Side-chain replacements in a nanobody against a bacterial MscS domain

The target, from a bacterial protein containing a mechanosensitive ion channel MscS C-terminal domain: MSLLIPIGVSYDSDPDRVEKILVQEAQKAAGEIAGFLKEPPPFVRFIPGFGDSSLNFTLICQIAEYVDQYLVQHELRKRIFKRFKEEGIEIPFPIRTVYLKQAKEQI

The starting nanobody: QVQLQESGGGLVQAGGSLRLSCAASGSSVSNNIMGWYRQAPGKQRELVAVIIGEKTNYADSVKGRFTISRDNAKNTVYLQMDSLRPEDTAVYYCNAIDINRGGVEYWGQGTQVTVSS

Modelled complex:
Amino acid sequence: MSLLIPIGVSYDSDPDRVEKILVQEAQKAAGEIAGFLKEPPPFVRFIPGFGDSSLNFTLICQIAEYVDQYLVQHELRKRIFKRFKEEGIEIPFPIRTVYLKQAKEQI
Amino acid sequence: QVQLQESGGGLVQAGGSLRLSCAASGSSVSNNIMGWYRQAPGKQRELVAVIIGEKTNYADSVKGRFTISRDNAKNTVYLQMDSLRPEDTAVYYCNAIDINRGGVEYWGQGTQVTVSS
């Protein structure tokens, strides 16, 4: 069963680097998160691509059952967010919602 | 075993419309990333439109004129092309990325679109 996780990053980001990081984190997580299948291996595409304020990727994962999507999305988004902070990859935010704190994009 | 067959190409006057069809077999279009690409003589193949889940995106040159859509019952993807221009002349290719098979890509044979002034 396929799980499609949308990931958006700022236009200043390098698409090749973002793709590599996402694949690395997803492949690592597939060995560690219950219900996240290793085969077929997770992959990433720069699709739908250029958005209004973000570069938009899709991370494709295989999960064992429908209910596994909640744990896999939860854990994988946390790992990706942490890795993006470590790598200096910015997640865009809506201007109208942030002049005192950052609005989060669902990843 | 995924096979894609395009149809609906032809000769049309500038300002006219065409609808391209891409019939898929061996995989469900609802479970694939589906796209339309085009290649003009002497140029590289370029993305025209893409559909993934409920999201679509378009090349800037075709936004507002072209629409990608999907009919799951017919296992077919369409490209509605309105307000055609001579620069839209190209061979149009259907592309599928199989999300259940690690992102294996499949291509159709292409259909010619010629827009005359």

The site combines target strand residues, including S2, L4, F43, R45, T58, I60 and Q62, with loop residues such as P41, I47 and P48. Numbering is sequential along each chain, with no antibody scheme. All structures and outcomes here come from computation and may not reflect real binding.

Initially, the binder's I33 (CDR1), V50 and I52 (CDR2) gather around target I47, while N57 hydrogen-bonds to the backbone of target P48 and F50. In CDR3, I97 and I99 lie against target F43, N100 hydrogen-bonds to target S2, and the backbones of I99 and G103 bond to target Q62 and R45, respectively. Replacements always refer to the binder, and each variant is built on and compared with the incumbent, the best design so far.

Introduced into the starting binder, I97K/N100H is a large predicted setback. I97 normally rests on target F43 and R45, N100 bonds to target S2, and the variant has no reliable pose. Lysine beside an arginine could be repulsive, but the histidine may contribute too.

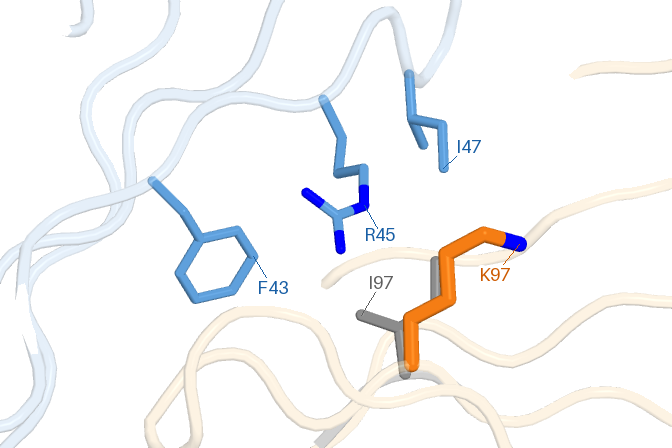
I97K overlaid on the earlier pose near target F43, R45 and I47, with the old side chain gray, the new one orange and target residues blue. In every panel, a dashed line is a polar contact in that particular model; the description keeps to bonds found in a majority of the models.

Against the target, I97Y/N100D is predicted to perform far worse than the incumbent. The same contacts are at stake, and again no placement is dependable. Since both a charged chain and an aromatic ring at 97 accompany losses, isoleucine's compact hydrocarbon may suit target F43 best, although 100 changes both times.

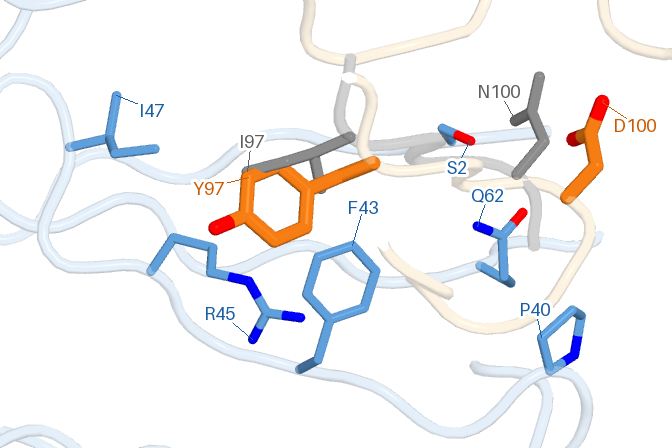
I97Y/N100D with target S2, P40, F43, R45, I47 and Q62.

R101P/G103I appears in the model to impair binding severely. Binder R101 has no lasting contact to lose, but G103 supplies the backbone bond to target R45. Proline and isoleucine both restrict backbone shape, so either might disturb CDR3; the pose is too uncertain to tell.

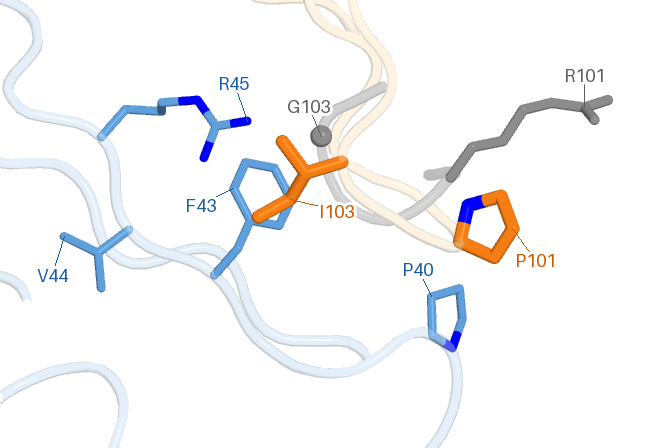
R101P/G103I overlaid on the earlier pose, with target P40, F43, V44 and R45.

In the I52T/D98Y/I99W variant, predicted recognition is much poorer. Binder I52 ordinarily covers target L4, I47 and T58, I99 meets target S2, F43 and I60, and D98 only grazes F43. With no credible pose, one can only suspect lost hydrophobic surface in CDR2 or excess bulk in CDR3.

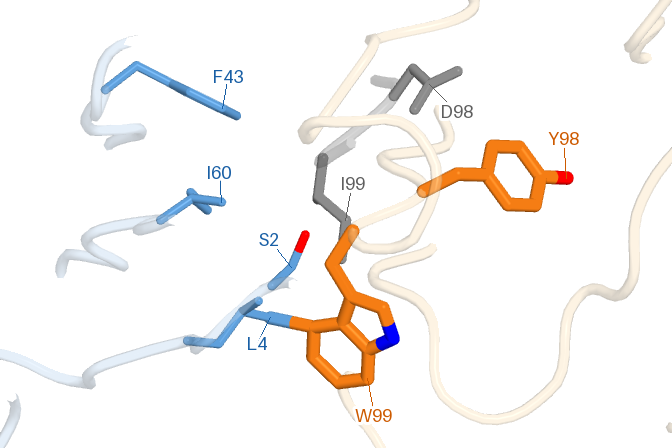
D98Y and I99W with target S2, L4, F43 and I60.

Under D98M/I99L, predicted affinity moves upward, and this becomes the incumbent. M98 grazes target F43 just as aspartate does. L99 keeps the backbone bond to target Q62 and the contact with I60, while exchanging S2 and F43 for L4; binder N100 loses its bond to S2. Leucine may fit this hydrophobic strand surface better, or removing a charge beside F43 may help.

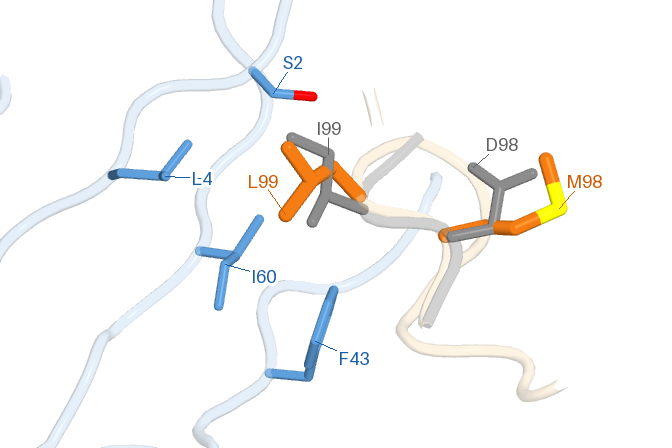
D98M/I99L with target S2, L4, F43 and I60.

The K55E/N100Q variant is classed as affinity-enhancing by prediction and is carried forward. Position 55 gives up a faint touch on target P6, while the longer Q100 adds target M1 to its light contacts with S2, P40 and Q62. Elsewhere, binder L47 and I52 gain target P48, I52 leaves L4 and T58, and binder I33 leaves I47. Binder D60 also approaches the like-charged target D52. These mixed changes do not clearly explain the gain.

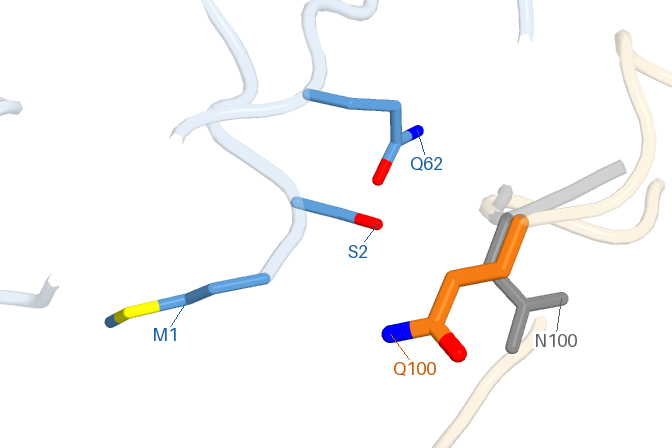
N100Q with target M1, S2 and Q62.

Introduced into this incumbent, G53R/G102A is a neutral change for predicted binding and is not kept. Where G53 skims target L4, arginine lies against it and bonds to the backbone of S2. A102 turns glycine's glancing contacts into packing on target P41, and binder E105 forms a salt bridge with target R45. However, the pose shifts and binder L47 and I52 leave target P48, possibly cancelling the gains.

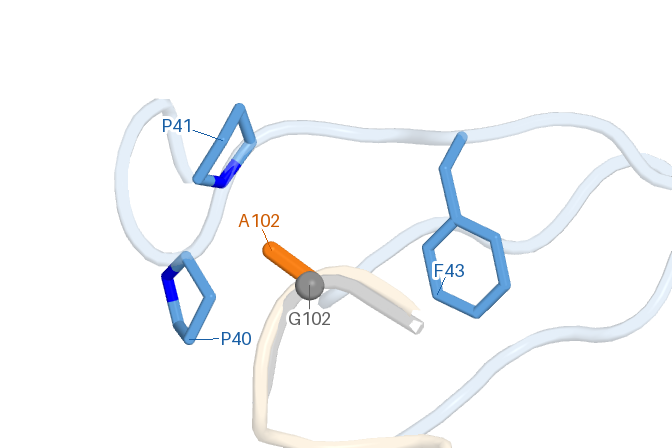
G102A with target P40, P41 and F43.

The G53R/T56I/G102A variant is predicted to perform on par with the incumbent, which stays. R53, A102 and E105 make the same new contacts, and position 56 has no steady partner as either threonine or isoleucine. T56I thus seems to matter little here. The target P48 contacts survive this time, so their loss cannot fully explain why the added contacts bring no benefit.

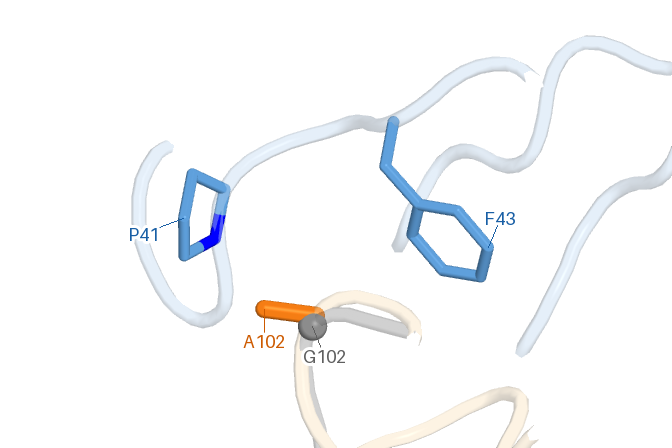
G102A with target P41 and F43.

I52T/G53L appears to weaken modelled binding sharply. T52 lets go of target I47 and P48 and settles against L4, which L53 also contacts. The salt bridge from binder E105 to target R45 appears again without rescuing the design. I infer that the smaller, more polar threonine covers the hydrophobic loop poorly, though leucine at 53 could share the blame.

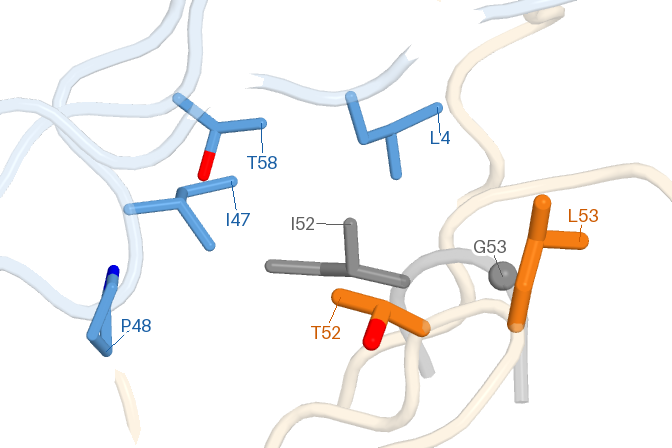
I52T/G53L with target L4, I47, P48 and T58.

With I33K/G103Q, recognition of the target is predicted to be far poorer. In the incumbent, I33 sits against target I60 and G103 bonds to target R45; the variant finds no trustworthy pose. Burying lysine against a hydrophobic residue is generally costly, and glutamine may need room that glycine does not.

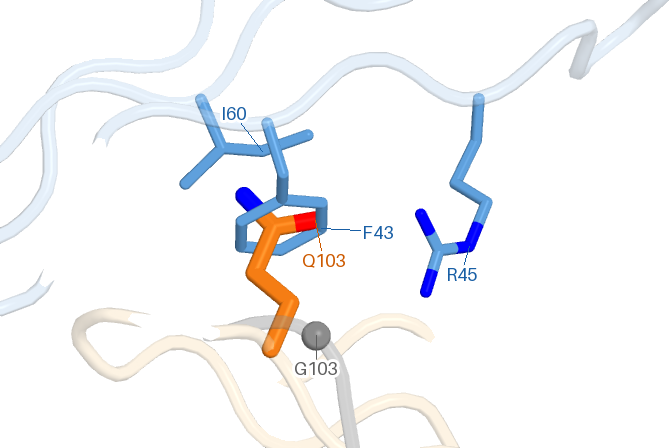
G103Q overlaid on the earlier pose, with target F43, R45 and I60.

Under N57H/L99Y/G103F, computed affinity drops steeply. The replacements affect binder N57 on target P48, L99 on target S2, L4 and I60, and G103 at target R45. Each puts a ring at an existing contact, so crowding is plausible, but the new contacts cannot be assigned with confidence.

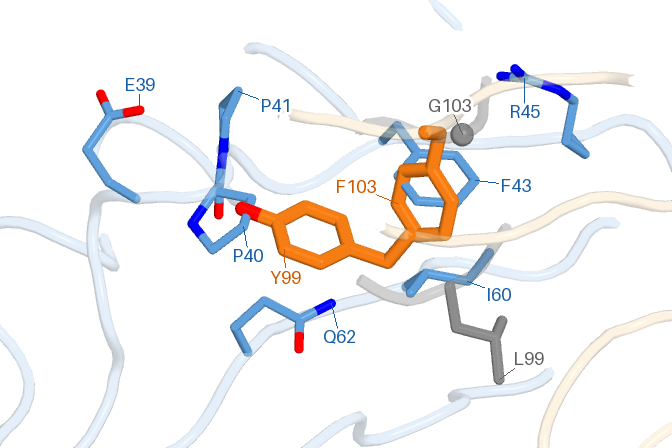
L99Y and G103F overlaid on the earlier pose, with target E39, P40, P41, F43, R45, I60 and Q62.

The prediction classes L99G/G102N as strongly affinity-reducing. G99 retains the backbone bond to target Q62 but loses leucine's packing on S2, L4 and I60. N102 reaches target P41, and binder I33, V50 and I52 pick up target T58, P48 and L4, respectively. These additions fail to compensate, suggesting that position 99 needs a side chain filling the strand surface as well as its backbone bond, although N102 is not tested separately.

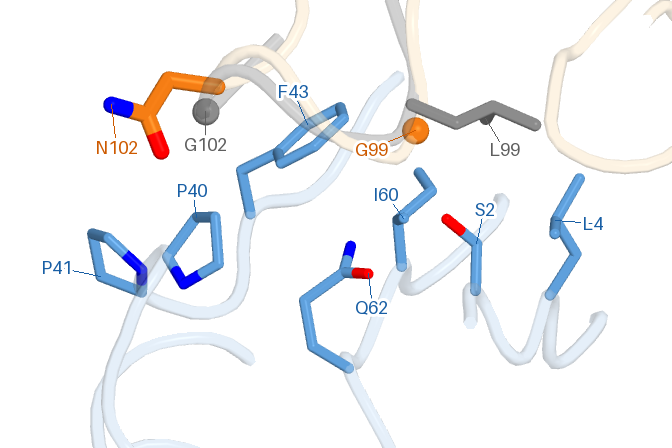
L99G/G102N with target S2, L4, P40, P41, F43, I60 and Q62.

Introduced together, T56I/M98L/G102A is a predicted improvement and becomes the incumbent. I56 remains without a steady contact, L98 grazes target F43 like the methionine before it, and A102 puts a methyl group against target P41, a natural hydrophobic match. Yet T56I and G102A also occur in a neutral variant with G53R. Either M98L helps or R53 offsets their benefit there, and the contacts cannot settle which.

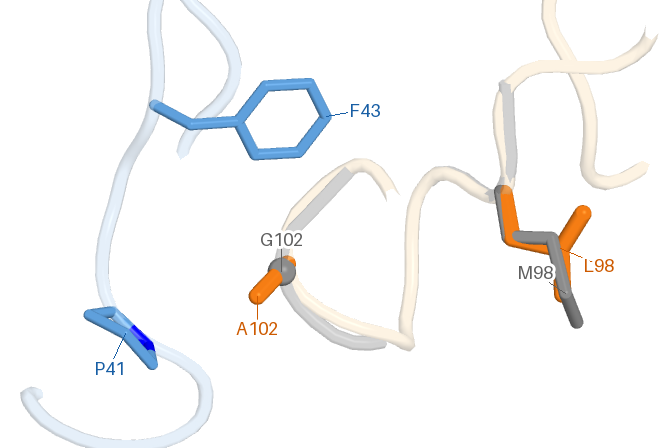
M98L and G102A with target P41 and F43.

The G53Q/G103Y variant is expected to perform much worse than the new incumbent. Binder G53 only brushes target L4, G103 holds the bond to R45, and no convincing pose survives their replacement. Since 53 accommodates arginine in neutral variants, tyrosine at 103 is the likelier cause.

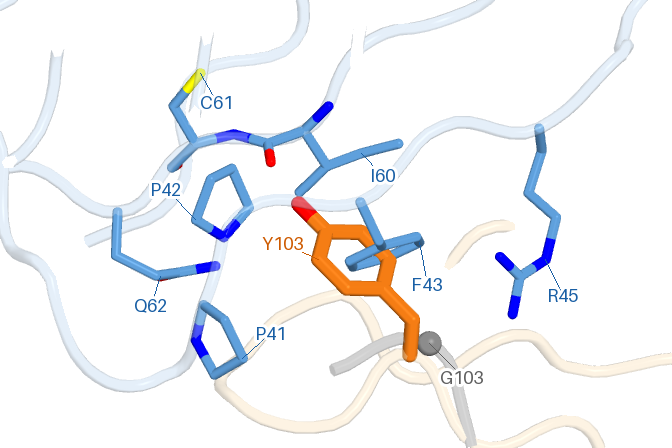
G103Y overlaid on the earlier pose, with target P41, P42, F43, R45, I60, C61 and Q62.

G53S/L99F/A102V appears to impair predicted binding greatly. Besides adding a small side chain near target L4, it enlarges both the leucine on target S2, L4 and I60 and the alanine on P41. The resulting placement is unreliable. Phenylalanine lacks tyrosine's hydroxyl, so any difficulty with rings at 99 may concern shape more than polarity.

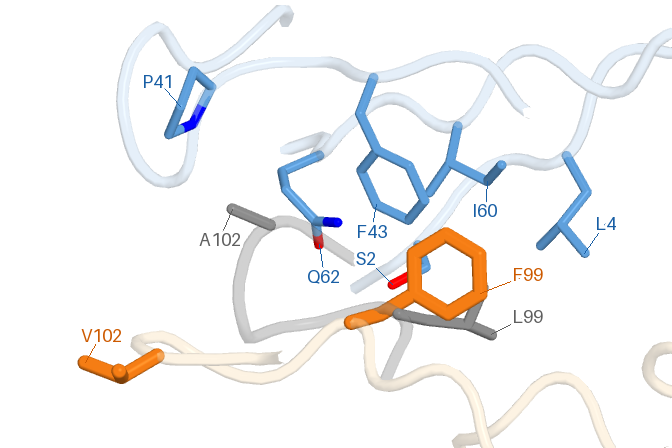
L99F and A102V overlaid on the earlier pose, with target S2, L4, P41, F43, I60 and Q62.

In the L98Q/A102V variant, modelled recognition is much poorer, with no well-defined pose. L98 has only marginal contact with target F43, whereas A102 sits directly against P41. Valine may be too broad for that space, or a polar residue at 98 may unsettle the loop.

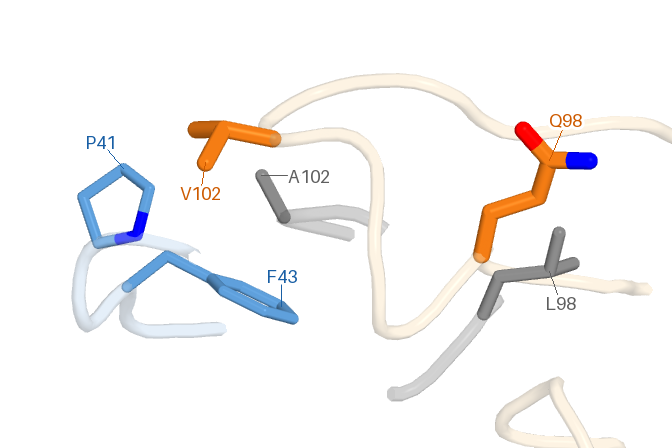
L98Q/A102V with target P41 and F43.

Under V50G/I52P, predicted affinity moves far downward. Binder V50 and I52 both cover target I47, with I52 also meeting P48 and T58. Glycine removes a side chain and proline constrains the backbone, which probably dismantles this hydrophobic patch, though the model offers no firm pose to confirm it.

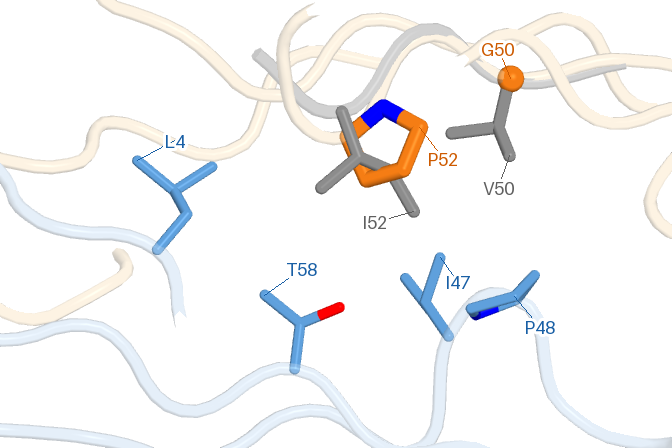
V50G/I52P overlaid on the earlier pose, with target L4, I47, P48 and T58.

L99Y/A102V falls in the strongly affinity-reducing class by prediction. Again the snug contacts of binder L99 with the target strands and A102 with target P41 give way to an uncertain placement. Each replacement also occurs in other poor variants, consistent with limited room, but neither is tested alone.

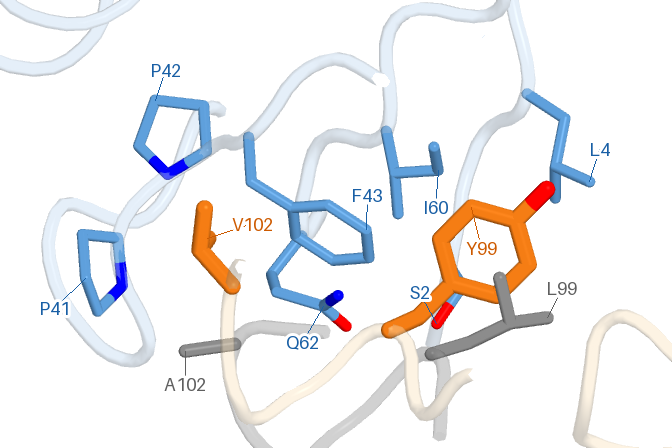
L99Y/A102V overlaid on the earlier pose, with target S2, L4, P41, P42, F43, I60 and Q62.

Introduced into the incumbent, L98I/G103M is a large setback for predicted binding. Position 98 only skims target F43 beforehand, while G103 bonds to R45; afterwards the pose is unresolved. The swap at 98 is conservative, so I suspect that even flexible methionine cannot supply glycine's small size or backbone freedom.

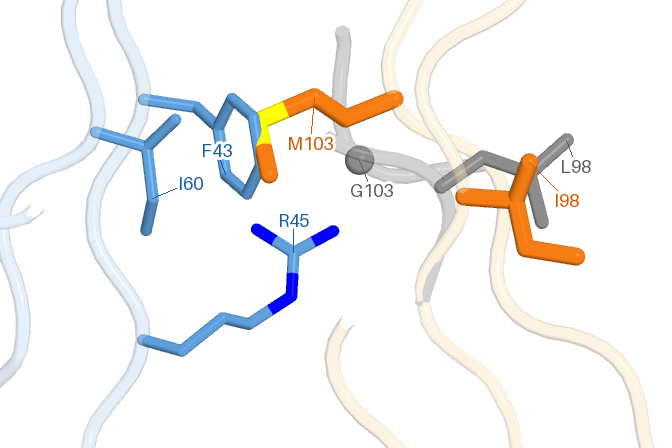
L98I/G103M overlaid on the earlier pose, with target F43, R45 and I60.

The best design overall carries K55E/T56I/D98L/I99L/N100Q/G102A relative to the start. It is predicted to bind far better, with a confidently modelled interface.

Its sequence: QVQLQESGGGLVQAGGSLRLSCAASGSSVSNNIMGWYRQAPGKQRELVAVIIGEEINYADSVKGRFTISRDNAKNTVYLQMDSLRPEDTAVYYCNAILLQRAGVEYWGQGTQVTVSS

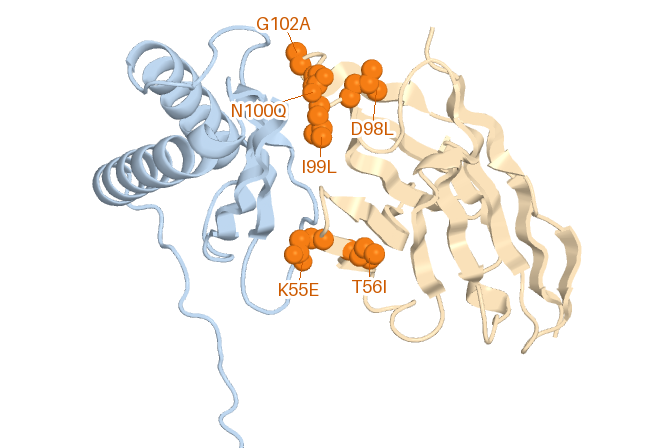
The whole final complex, with the target pale blue, the binder pale orange and side chains differing from the start as orange spheres.

For this target, the predictions favor moderately sized aliphatic side chains on two patches. In CDR2, binder V50 and I52 cover target I47, with I52 extending to P48 and T58 and N57 also resting on P48. In CDR3, I97 lies on target F43 and R45, leucine at 99 covers S2, L4 and I60, and alanine at 102 meets P41. The backbone bonds from binder 99 to target Q62 and from G103 to target R45 complete the interface. Leucine or methionine at 98 accompanies gains despite little direct contact. Binder D60 remains near target D52, an untested possible liability.

The predictions argue against replacing G103, putting aromatics or glycine at 99, going beyond alanine at 102, introducing lysine or tyrosine at 97, or giving up the hydrophobic side chains at 50 and 52. Because every variant combines replacements, these are patterns rather than isolated effects. Extra polar contacts from binder 53 or E105 bring no predicted gain in the variants that form them, so the priority is to keep both hydrophobic patches filled without crowding CDR3.